User: How can a small protein grip a site that mixes greasy helix faces with polar loops? The target is a helix-turn-helix domain-containing protein from Thiolapillus sp.

Target: MQDKALTPGEIIKKARKSGPTPLSQYEFGQKWGKSQSTICKYENNEADPPGDLLIHCMNIITKESFVAPNIRVVTIDNLIEKTRKVLGSGDRAASRLALMTFLEEIETSTT

Starting minibinder: MSKKEYEKLLLEILAMPPKKAIEQFEYYKKNGKDKKLIKFFESIDKNIFKKDPEIFAQYLIFNFKLFIKSQ

Model: It has to bury nonpolar surface while satisfying the polar groups it covers. Every structure and binding outcome here is a prediction from a modelled interface, not a measurement.

User: What is your verdict on the binder mutation S43Q: help, hindrance or neither?

Model: Neither, by prediction. Like serine, glutamine in helix 3 hydrogen-bonds to the target's Ala5 backbone. The pose shifts and contact with target Lys4 goes, at no evident cost. Ser43 stays.

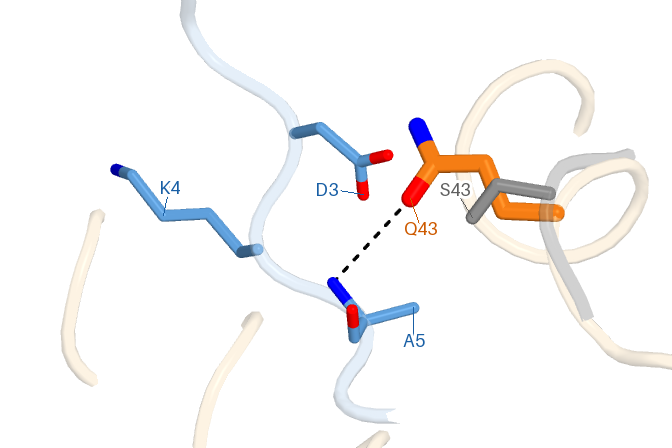
S43Q beside target Asp3, Lys4 and Ala5, with the old side chain gray, the new orange and target residues blue. Only one of the repeated predictions is pictured each time, with dashes for its possible hydrogen bonds; the text counts only contacts that most of the models share.

User: Judge F40Y+I55H+I61L: does binding drop?

Model: Yes, predicted binding drops sharply. In a shifted pose, binder Tyr40 extends from target Ala5 to Asp3 and Lys4, while Leu61 makes no steady contact. Binder His55 still meets target Gly51 and Ile55, where its polar ring may fit poorly, but no mutation is isolated.

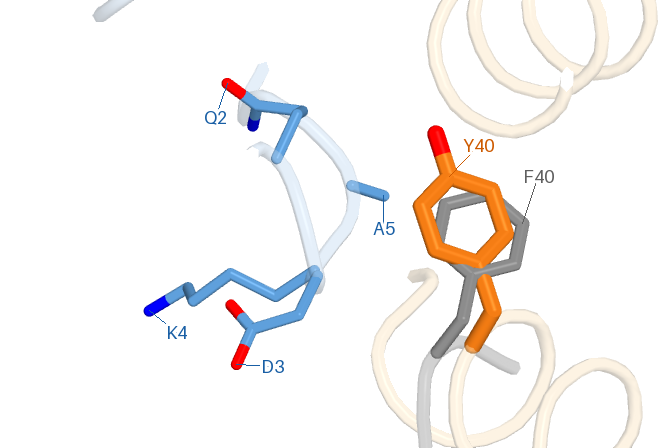
F40Y with target Gln2 through Ala5.

User: Quick check on Y59A+F62A+S70D: gain, loss or wash?

Model: A large predicted loss. The binder's helix 4 rings covered target Leu6, Pro8, Ile11, Met58 and Ile61, with Tyr59 bonding to the Leu6 backbone. The alanines reach only Met58. Binder Asp70's new bond to the target's Gln2 backbone apparently cannot replace that buried surface.

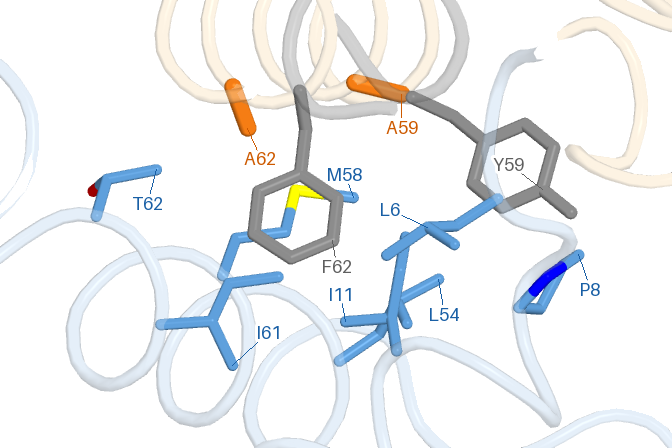
Y59A and F62A with target Leu6, Pro8, Ile11 and Met58.

User: Does I48F+F62H+S70E help, hinder or neither?

Model: It hinders predicted binding. The binder's loop residue Phe48 adds target Asn45 to its Pro8 contact, and Glu70 only grazes the target. Binder His62 loses target Leu6 and brings polarity among nonpolar side chains, a plausible cost.

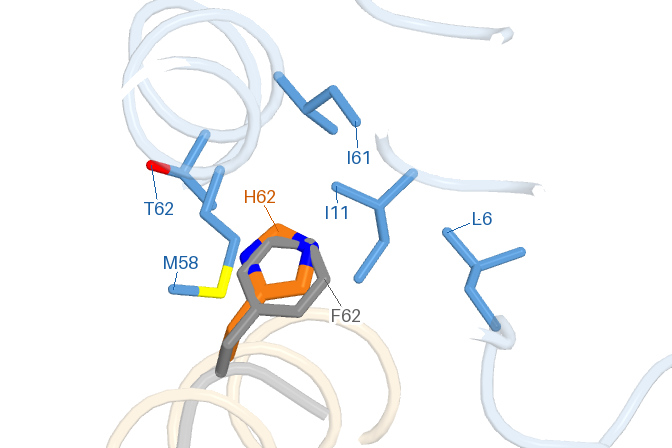
F62H with target Leu6, Ile11, Met58 and Ile61.

User: Does binding drop with I48F+Y59W+K69E?

Model: No, it climbs in the prediction, making this the best design so far. Binder Phe48 spans target Thr7, Pro8 and Asn45, and Trp59 packs less widely but keeps the Leu6 backbone bond. Binder Glu69, where lysine hardly touched, meets target Phe66 and Val67 and bonds to the Ala68 backbone. The pose shifts, and the credit cannot be divided.

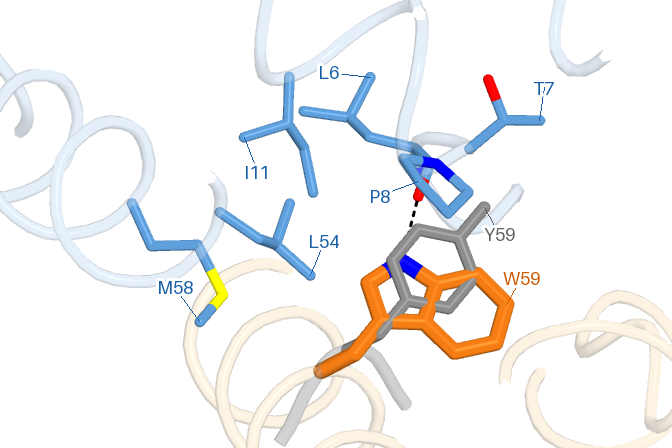
Y59W with target Leu6, Pro8 and Ile11.

User: K19R+W59D+L66I: gain, loss or wash?

Model: A large predicted loss, with no reliable pose to inspect. Binder Trp59 lay against target Pro8, so a small, charged aspartate is a likely culprit. Binder Leu66 had touched target Leu6, while Lys19 had no steady partner.

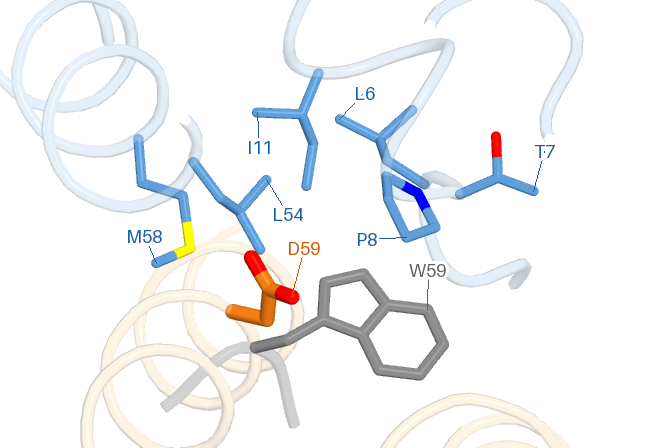
W59D laid onto the earlier pose, with target Leu6, Pro8 and Ile11.

User: Your verdict on W59F+L66F+Q71V?

Model: A predicted hindrance. Binder Phe59 packs against target Leu6, Thr7, Pro8 and Ile11 but cannot donate the hydrogen bond tryptophan gave Leu6, which may matter. Binder Phe66 also moves from target Leu6 to Ile61, and Val71 makes no lasting contact.

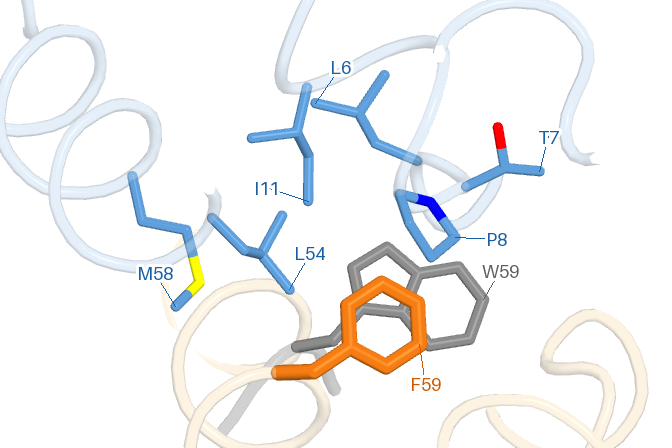
W59F with target Leu6, Thr7, Pro8 and Ile11.

User: Judge K19N+W59F+N63F: does binding fall?

Model: Yes, predicted binding falls steeply, and the pose is uncertain. Binder Trp59 and Asn63 both bonded to the target's Leu6 backbone. Phenylalanines cannot, so they might leave it covered but unsatisfied. Binder position 19 had no steady contact to lose.

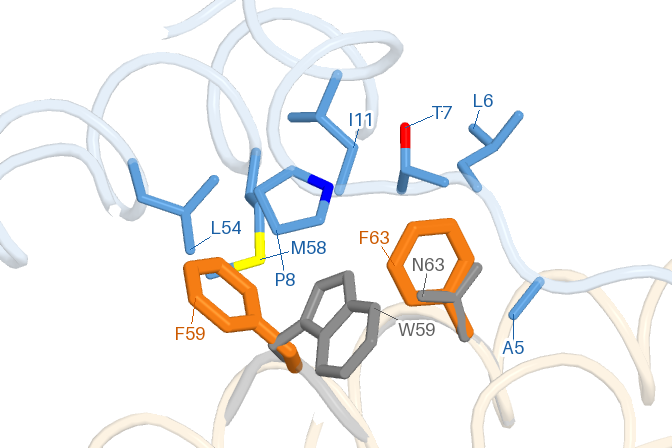
W59F and N63F laid onto the earlier pose, with target Ala5, Leu6 and Pro8.

User: Is F48W+Q58R+F62M a gain, loss or wash?

Model: A large predicted loss. Binder Trp48 keeps phenylalanine's partners, and Arg58 trades target Ile55 for Met58 and a bond to Asn59. Binder Met62 swaps target Ile61 for Leu6, while Phe49 loses its backbone bond to target Asp48. Flexible methionine may fill the space less well than a ring, though the cause is unclear.

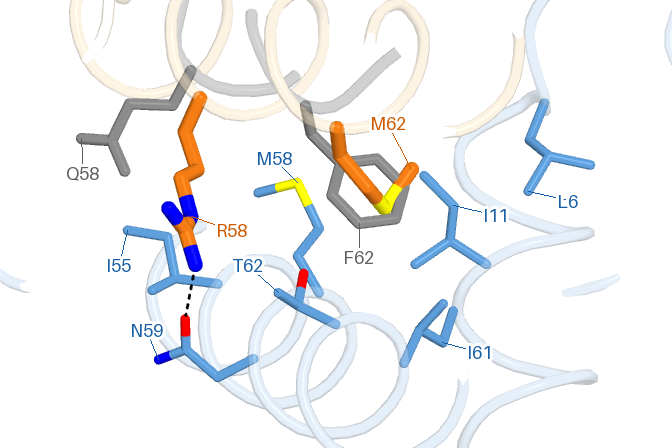
Q58R and F62M with target Ile55, Met58, Asn59 and Ile61.

User: Would A15E+S43M+E69R help or hinder?

Model: It hinders predicted binding badly. Binder Met43 loses the bond to the target's Ala5 backbone, and Glu15 only brushes the target. In a shifted pose, Arg69 gives up target Phe66, Val67 and Ala68 for a salt bridge with Glu64, perhaps a poor exchange.

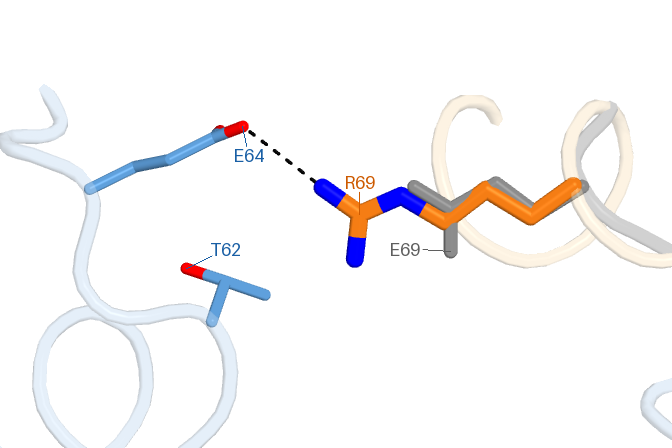
E69R with target Thr62 and Glu64, the old binder laid onto the new pose.

User: Does N63E lower binding?

Model: Yes, predicted binding drops. Binder Glu63 still touches target Ala5 and bonds to the Leu6 backbone, though the pose shifts and binder Ile44 leaves Ala5. A carboxylate is probably costlier to strip of water than asparagine's neutral amide.

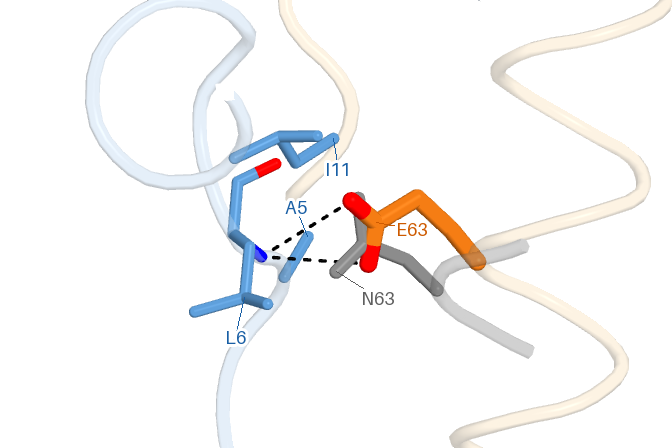
N63E with target Ala5, Leu6 and Ile11.

User: Quick check on F48R+F49Y+W59Y: gain, loss or wash?

Model: A predicted gain, and now the best design so far. Binder Arg48 keeps target Pro8, bonds to Asn45 and the Ala47 backbone, and forms a salt bridge with Asp48. Binder Tyr49 adds a bond to the target's Pro49 backbone. The restored Tyr59 combines the Leu6 bond with broader packing. Any of these could contribute.

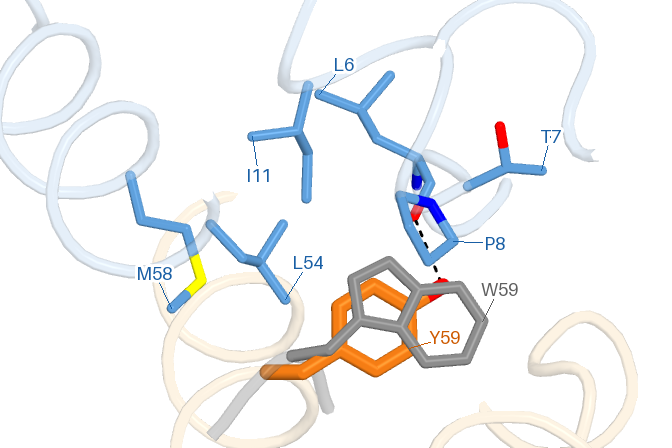
W59Y with target Leu6, Thr7, Pro8 and Ile11.

User: What is your verdict on F62W?

Model: A predicted help, so it joins the best design so far. Binder Trp62 retains target Leu6, Ile11, Met58 and Ile61, reaches Thr62 and Phe66, and bonds to the Met58 backbone. The larger ring and its NH apparently outweigh the binder's lost contacts with target Ile55.

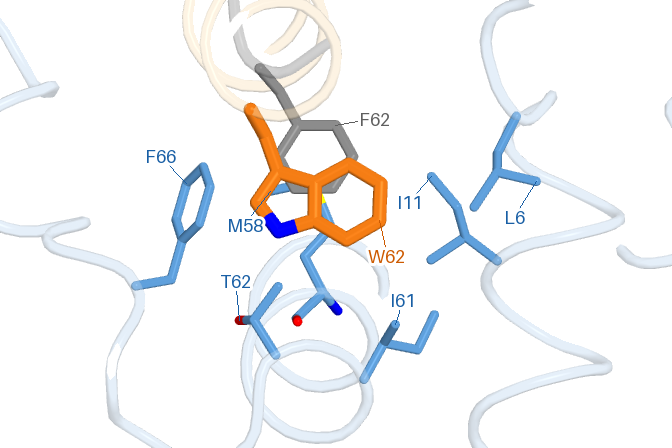
F62W with target Leu6, Ile11, Met58, Ile61, Thr62 and Phe66.

User: Judge R48A: does binding drop?

Model: Yes, it is predicted to drop. Alanine touches only target Pro8, losing the bonds to Asn45 and Ala47 and the bridge to Asp48. This lone mutation suggests that arginine's polar network matters.

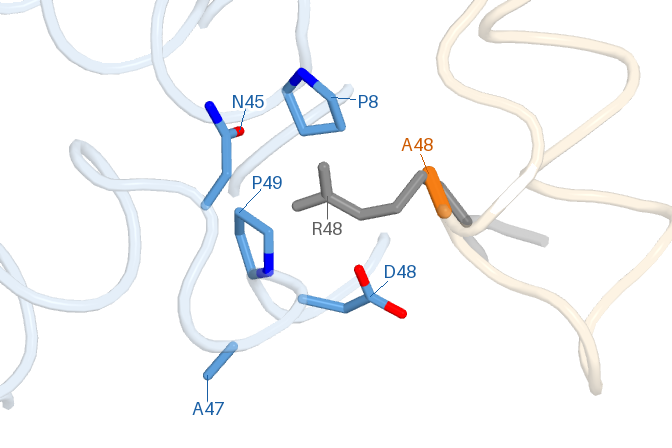
R48A with target Pro8, Asn45, Ala47 and Asp48.

User: Q58Y: gain, loss or wash?

Model: A predicted wash. Where glutamine made only glancing contact, binder Tyr58 lies against target Ile55, Met58, Phe66, Ala68 and Ile71 and bonds to the Phe66 backbone. However, binder Trp62 loses its bond to target Met58, possibly cancelling the benefit. Gln58 stays.

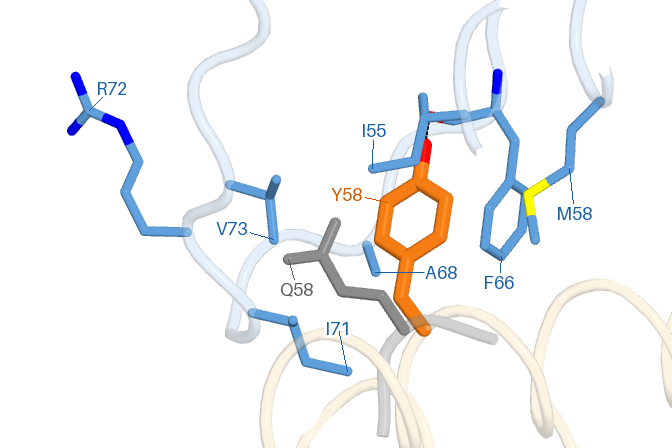
Q58Y with target Ile55, Met58, Phe66, Ala68 and Ile71.

User: Is I55Y a help, a hindrance or neither?

Model: A predicted hindrance. The helix 4 tyrosine keeps target Gly51 and adds Ile55, but binder Arg48 loses its bond to target Ala47, and Tyr49 its packing against Pro49. The bulkier ring may disturb the neighbouring binder loop.

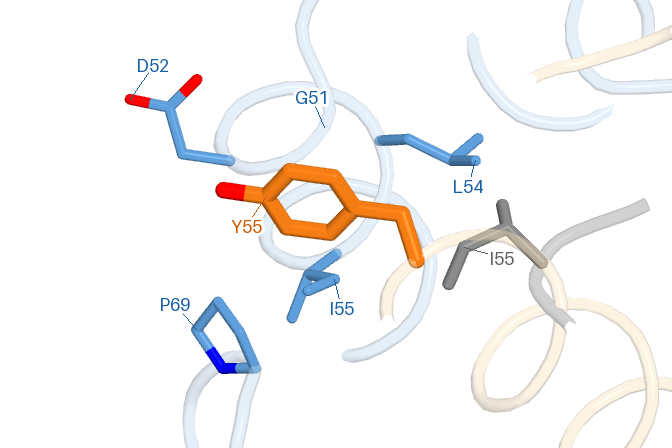
I55Y with target Gly51, Leu54 and Ile55.

User: Does binding drop with R48E+E54K+L66V?

Model: Yes, sharply in the prediction. Binder Glu48 keeps only target Pro8 and probably repels Asp48. The pose shifts, and binder Tyr49 loses target Asp48 and Pro49. Binder Lys54 and Val66 make no steady contact, but may share the blame.

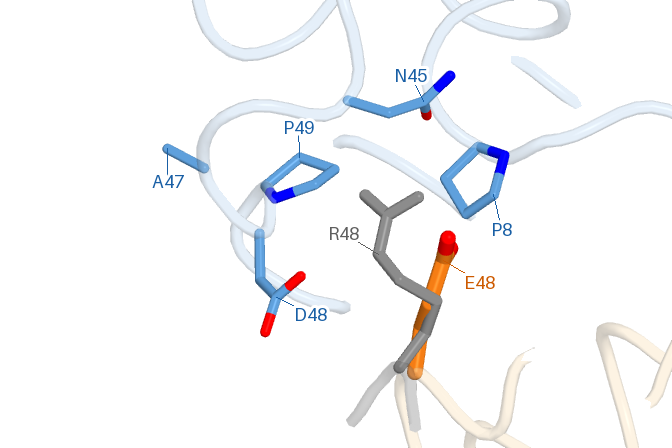
R48E with target Pro8, Asn45, Ala47 and Asp48.

User: Which design is best overall?

Model: The one carrying I48R+F49Y+F62W+K69E relative to the start. It is predicted to bind far better, with a confidently modelled interface.

Final sequence: MSKKEYEKLLLEILAMPPKKAIEQFEYYKKNGKDKKLIKFFESIDKNRYKKDPEIFAQYLIWNFKLFIESQ

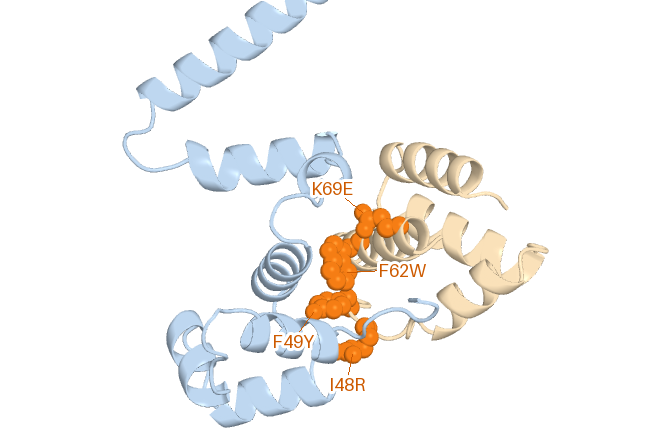
The final complex, with the target pale blue, the binder pale orange and side chains changed from the start as orange spheres.

User: So what does this target want from a binder?

Model: The predictions favor aromatic rings that can also donate hydrogen bonds: binder Tyr59 over target Leu6, Pro8 and Ile11, and Trp62 against target Met58 and its nonpolar neighbours. At the target loop around Asp48, they favor the binder's long, positive Arg48, accompanied by Tyr49. Neutral polar side chains, binder Ser43 and Asn63, suit the target's Ala5 and Leu6 backbone. Glu69 arrived in an improved variant but is not among the final interface's main contacts.

On the binder, the predictions argue against small or charged residues at 59, smaller side chains at 62, acids at 48 or 63, and rings at 55, although several of these were tested only in combination. Added contact appears to pay when the existing hydrogen bonds survive.